Client: The target is a putative pterin-4-alpha-carbinolamine dehydratase.

Target sequence: MMSQTELLRKKSHPVDQALTPEEIQQYLTVLDGWSLQGLHIAKSFEFKNYYQTIAFVNAIAFIVHTEDHHPELEVGYNRCVVKFYTHSVNEGLGGISENDFICAAKIDALAGNQFAPMSH

Starting minibinder: SDLETIMRLFKNLMLMSDPEELLSFFKGMYGGFKEKFEKAGKKEIAKFYQKVIEESEKAVKESQ

Consultant: Every structure and binding outcome here is a computational prediction, not a measurement.

Client: The first candidate is L9V/F25M. Binder L9 touches target A55, F56, L110 and F115, while binder F25 meets target A61 and F62. What happens?

Consultant: It is a poorer predicted binder than the start, which remains our reference. No reliable bound arrangement emerges. Valine may be too short, or the lost ring may matter; the two effects cannot be separated.

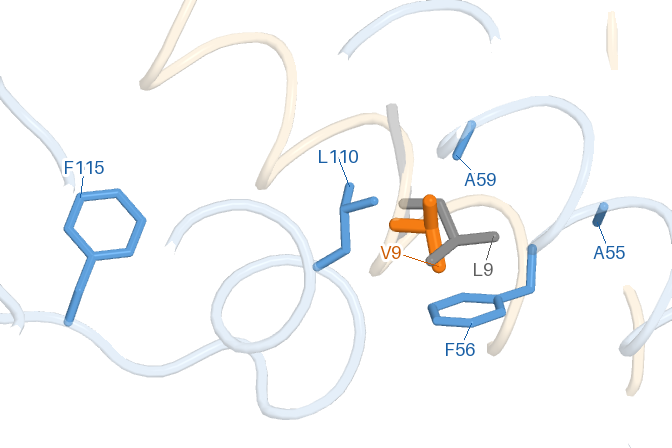
L9V near target A55, F56, L110 and F115, with the old side chain gray, the new one orange and target residues blue. Each close-up shows one of several predicted models, with close polar atoms joined by dashes; the discussion ignores those that don't recur across predictions.

Client: What about M16I? Binder M16, on helix 1, lies against target K106, A109 and L110.

Consultant: It is predicted to be harmless, and the reference stays. Isoleucine keeps K106 and A109 but loses L110, while binder F25 gains target H65, apparently an even trade.

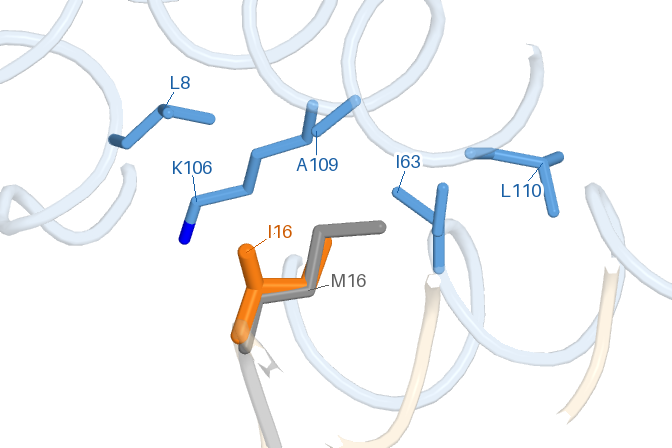
M16I beside target K106, A109 and L110.

Client: And M16I/F26W? Binder F26, on helix 2, has no consistent target partner.

Consultant: The pair is computed to be favorable and becomes the reference. W26 reaches target A59, and I16 and F25 behave as in the previous candidate. Binder D2 loses its hydrogen bond to target N49, and binder T5 leaves target F115. Since M16I alone is neutral, the gain probably comes from tryptophan's larger ring reaching a small alanine.

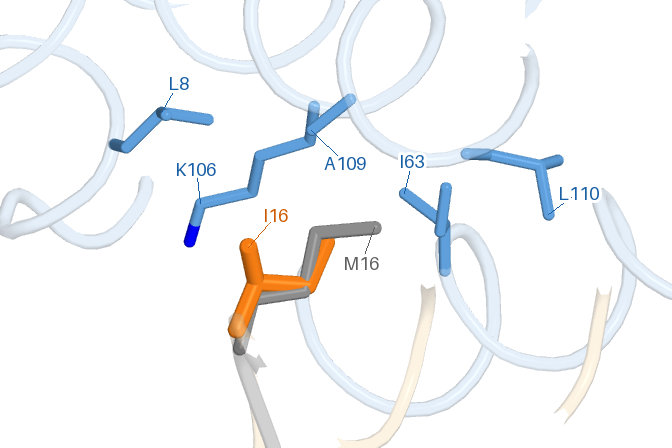
M16I in the paired candidate, with target K106, A109 and L110.

Client: Next is D2L. Binder D2 rests against target Y51 at the start of helix 1.

Consultant: That is a large predicted loss, and the binder's placement becomes uncertain. Aspartate often stabilizes a helix's first turn and may suit the polar target residues nearby, whereas leucine's side chain cannot hydrogen-bond.

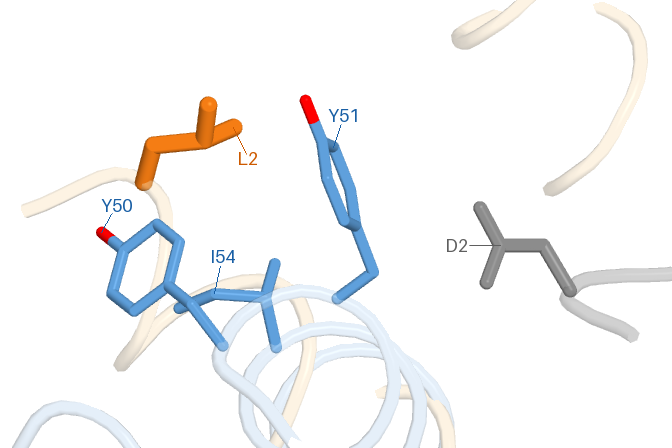
D2L laid onto the earlier design's pose, near target Y50, Y51 and I54.

Client: How does W26V fare, given that binder W26 touches target A59?

Consultant: It is far inferior by the score, with no dependable pose. Valine probably cannot span the distance to A59, and it is also less suited to a helix.

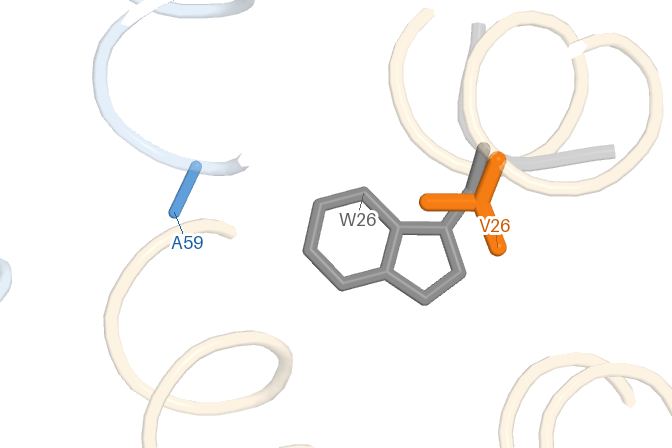
W26V beside target A59.

Client: And I16D, where the binder's isoleucine meets target K106 and A109?

Consultant: It is computed to be unfavorable. Aspartate holds neither contact, and binder L9 and F25 lose target A59 and H65, although binder D2 regains hydrogen bonds. No salt bridge to K106 appears, suggesting that this position uses the lysine's hydrocarbon stem more than its charge.

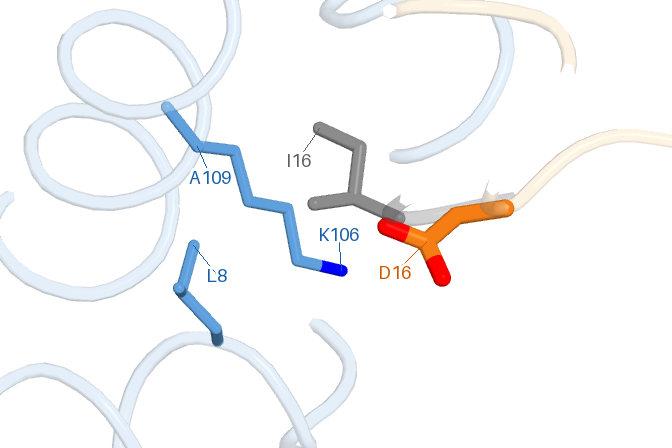
I16D near target L8, K106 and A109.

Client: What does F37A do? Binder F37 sits on helix 2 without lasting contact with the target.

Consultant: It brings a large predicted gain and becomes the reference. Alanine also stays clear of the target, but binder F33 now meets target N58. Removing a bulky ring may let helix 2 settle differently, though the contacts hardly explain so large an effect.

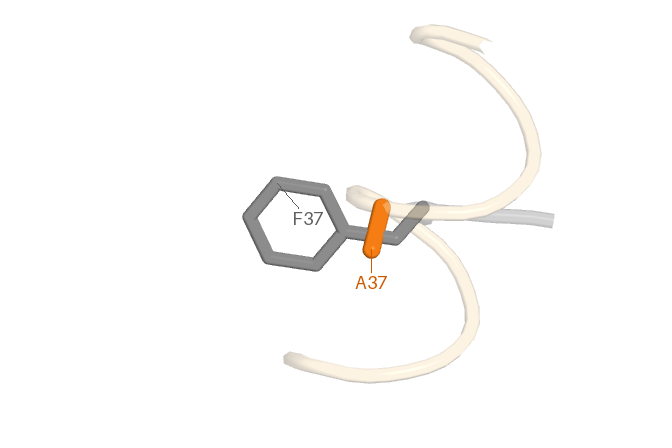
F37A, with no target residue close enough to be drawn.

Client: Now L9R. Binder L9 lies among target A55, F56, A59, L110 and F115.

Consultant: It is predicted to be very harmful. Arginine hydrogen-bonds to the backbone of target A111 but gives up A55, F56 and F115. That bond probably cannot repay the cost of putting a charge in a hydrophobic patch.

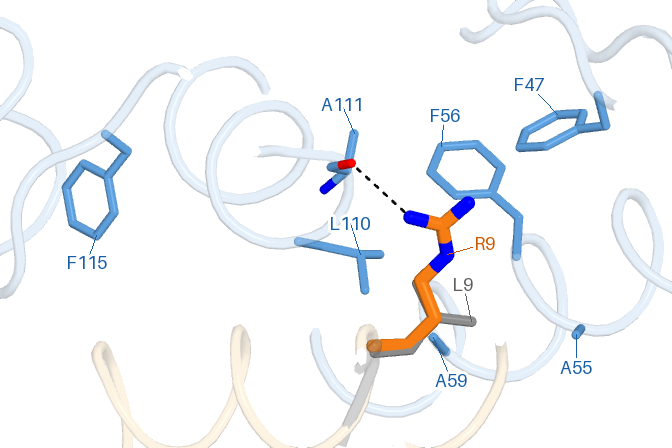
L9R among target A55, F56, A59, L110, A111 and F115.

Client: What about I16L/L22M? Binder I16 now touches target L8, K106 and A109, and binder L22 touches target F62.

Consultant: This is a much poorer predicted binder that cannot be placed reliably. Both substitutions stay hydrophobic, so shape presumably matters at one or both positions.

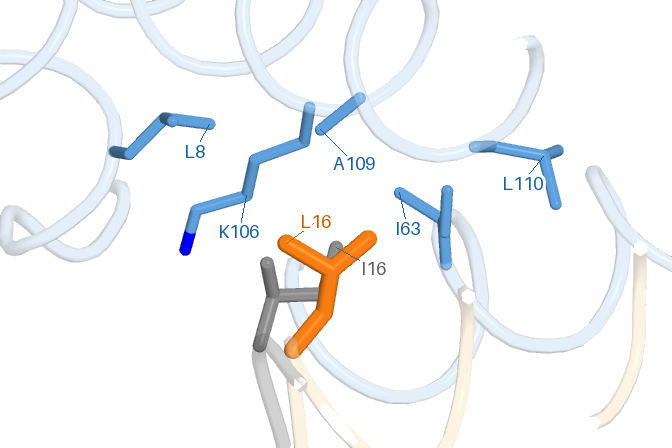
I16L near target L8, K106 and A109.

Client: And K11R? Binder K11, on helix 1, has no regular partner on the target.

Consultant: It is level by the score, so the reference stands. Arginine does not engage the target either, and keeping the same charge away from the interface probably changes little.

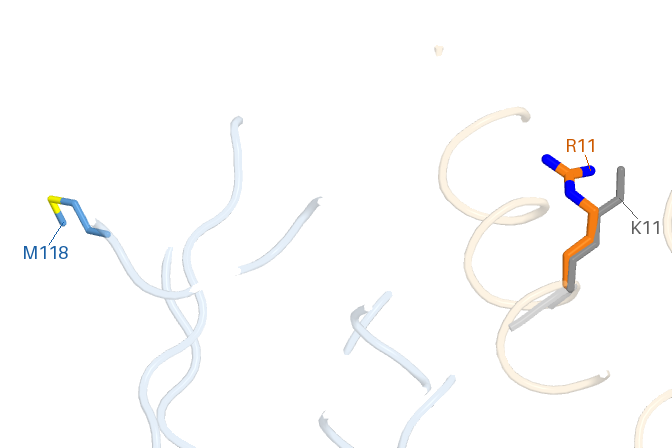
K11R with target M118.

Client: Next is F25N. The binder's ring lies against target A61, F62 and H65.

Consultant: It is computed to be strongly unfavorable. Asparagine keeps only F62, and its neighbors shift: binder W26 trades target A59 for F62, and binder S17 loses F62. A small polar amide seems unable to cover the surface that the ring does.

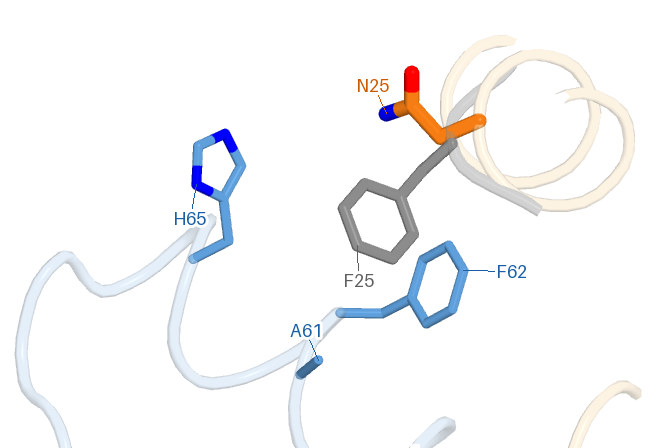
F25N beside target A61, F62 and H65.

Client: How about R8H/F33I? Binder R8 grazes target M118, and binder F33 contacts target N58.

Consultant: The predicted loss is large. H8 only brushes target Q114, and I33 no longer holds N58. Losing the ring's reach is a plausible cause, but neither substitution is tested alone.

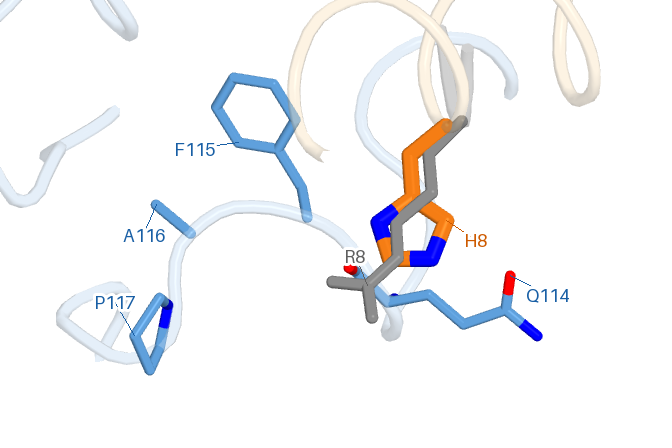
R8H near target Q114, F115, A116 and P117.

Client: And D2M/L13R? Binder D2 touches target Y51, while binder L13 nestles against target F62, I63 and L110.

Consultant: It is far inferior by the score and yields no trustworthy complex. Arginine would bring charge into a hydrophobic site, but losing the aspartate could also contribute, as D2L suggests.

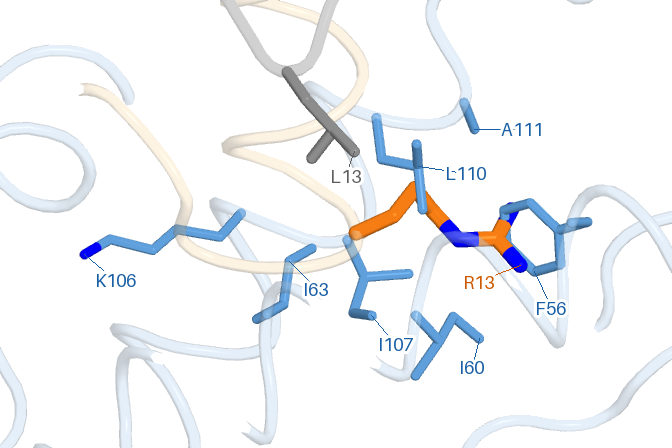
L13R laid onto the earlier design's pose, near target F56, I63 and L110.

Client: What does L9W do to the binder leucine's contacts with target A55, F56, A59, L110 and F115?

Consultant: Overall it is computed to be neutral, leaving the reference unchanged. Tryptophan gains target F47 and Q52 but loses A59 and F115. The patch seems to accept a large ring by exchanging contacts, with no net benefit.

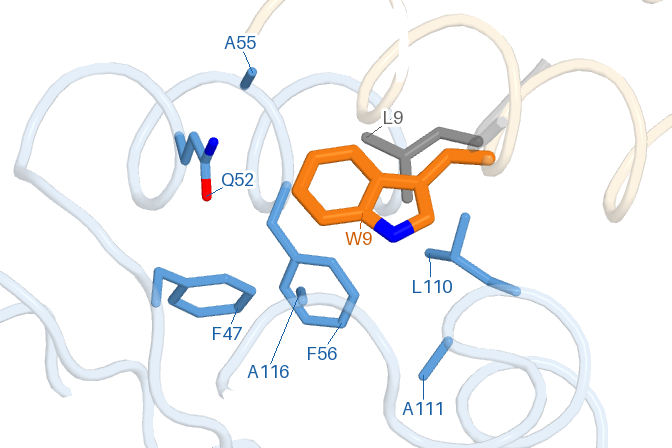
L9W among target F47, Q52, A55, F56 and L110.

Client: And L9F, replacing the same leucine in that patch?

Consultant: It is predicted to be helpful and becomes the reference. Phenylalanine keeps target A55, F56, A59 and L110 and loses F115, so the contacts alone do not explain the gain. Its flat ring may fit more snugly than either leucine or the bulkier tryptophan.

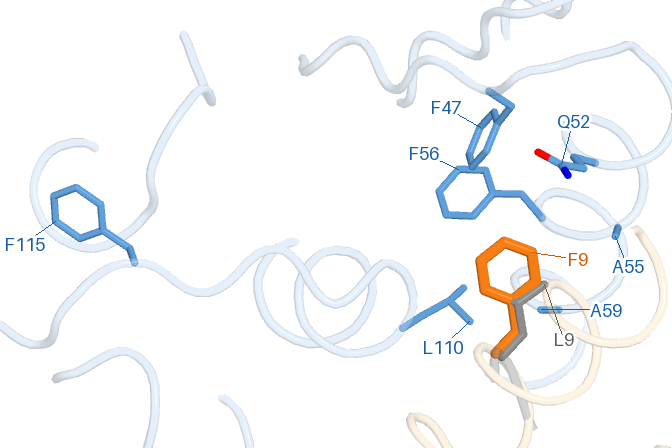
L9F among target A55, F56, A59 and L110.

Client: Next is D2T/N12A. Binder D2 meets target Y51, and binder N12 touches target L110 and hydrogen-bonds to its backbone.

Consultant: That is a predicted loss. T2 and A12 keep those partners, but the hydrogen bond disappears, and binder I16 loses target A109. The missing amide is a likely cause, although D2T may share responsibility.

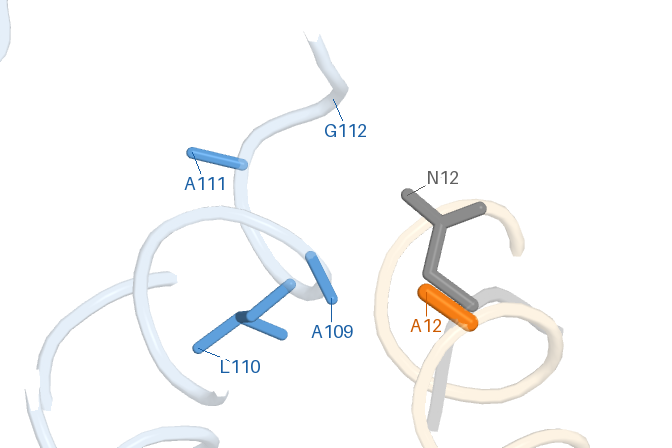
N12A near target A109, L110, A111 and G112.

Client: What about F25N with F9 in place? Binder F25 still contacts target A61, F62 and H65.

Consultant: It is again a much poorer predicted binder. Asparagine retains only F62, and binder I16, S17 and W26 each lose a contact. New hydrogen bonds from binder D2 and N12 apparently cannot make up for the lost packing.

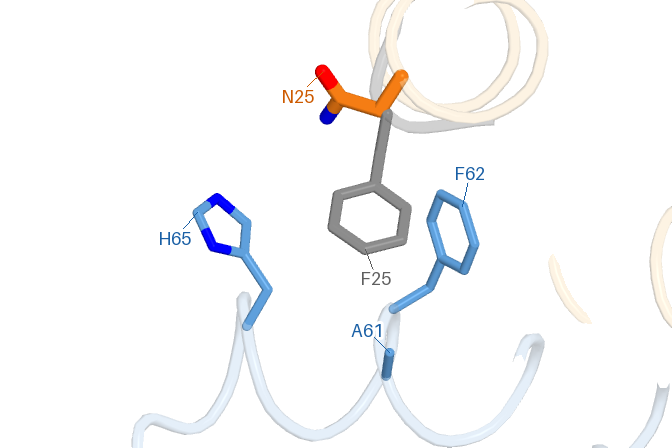
F25N in the F9 background, beside target A61, F62 and H65.

Client: Which design comes out best overall?

Consultant: The one carrying L9F/M16I/F26W/F37A. It is far superior to the start by the score, and its interface is predicted with confidence.

Final sequence: SDLETIMRFFKNLMLISDPEELLSFWKGMYGGFKEKAEKAGKKEIAKFYQKVIEESEKAVKESQ

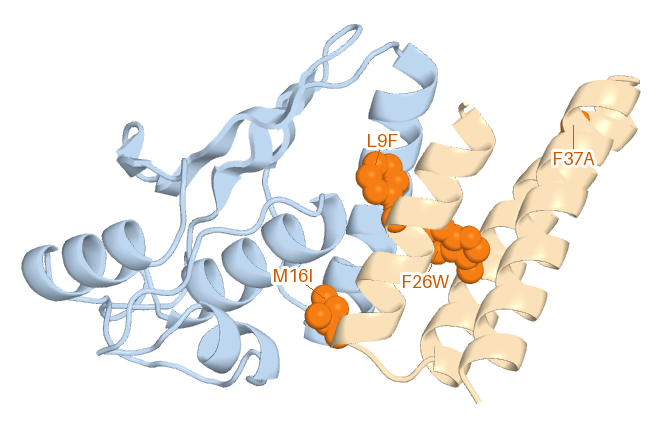
The whole final complex, with the target pale blue, the binder pale orange and side chains that differ from the start as orange spheres.

Client: So what does this target want from a binder?

Consultant: The predictions favor a hydrophobic face built from both helices. On binder helix 1, phenylalanine at 9 covers target A55, F56, A59 and L110, leucine at 13 meets target F62, I63 and L110, and isoleucine or methionine at 16 lies along target K106 and A109. On helix 2, they favor aromatic rings: F25 against target A61, F62 and H65, W26 reaching target A59, and probably F33 on target N58. Away from the interface, alanine is preferred to phenylalanine at 37.

Around that core, they support keeping binder D2, along with T5 and N12, which hydrogen-bond to target Q52 and the target L110 backbone respectively. They disfavor charge at 9, 16 and probably 13, smaller side chains at 25 or 26, and a hydrophobic replacement at 2. Even conservative hydrophobic swaps can be costly in combination, and extra hydrogen bonds are not predicted to compensate for lost hydrophobic fit.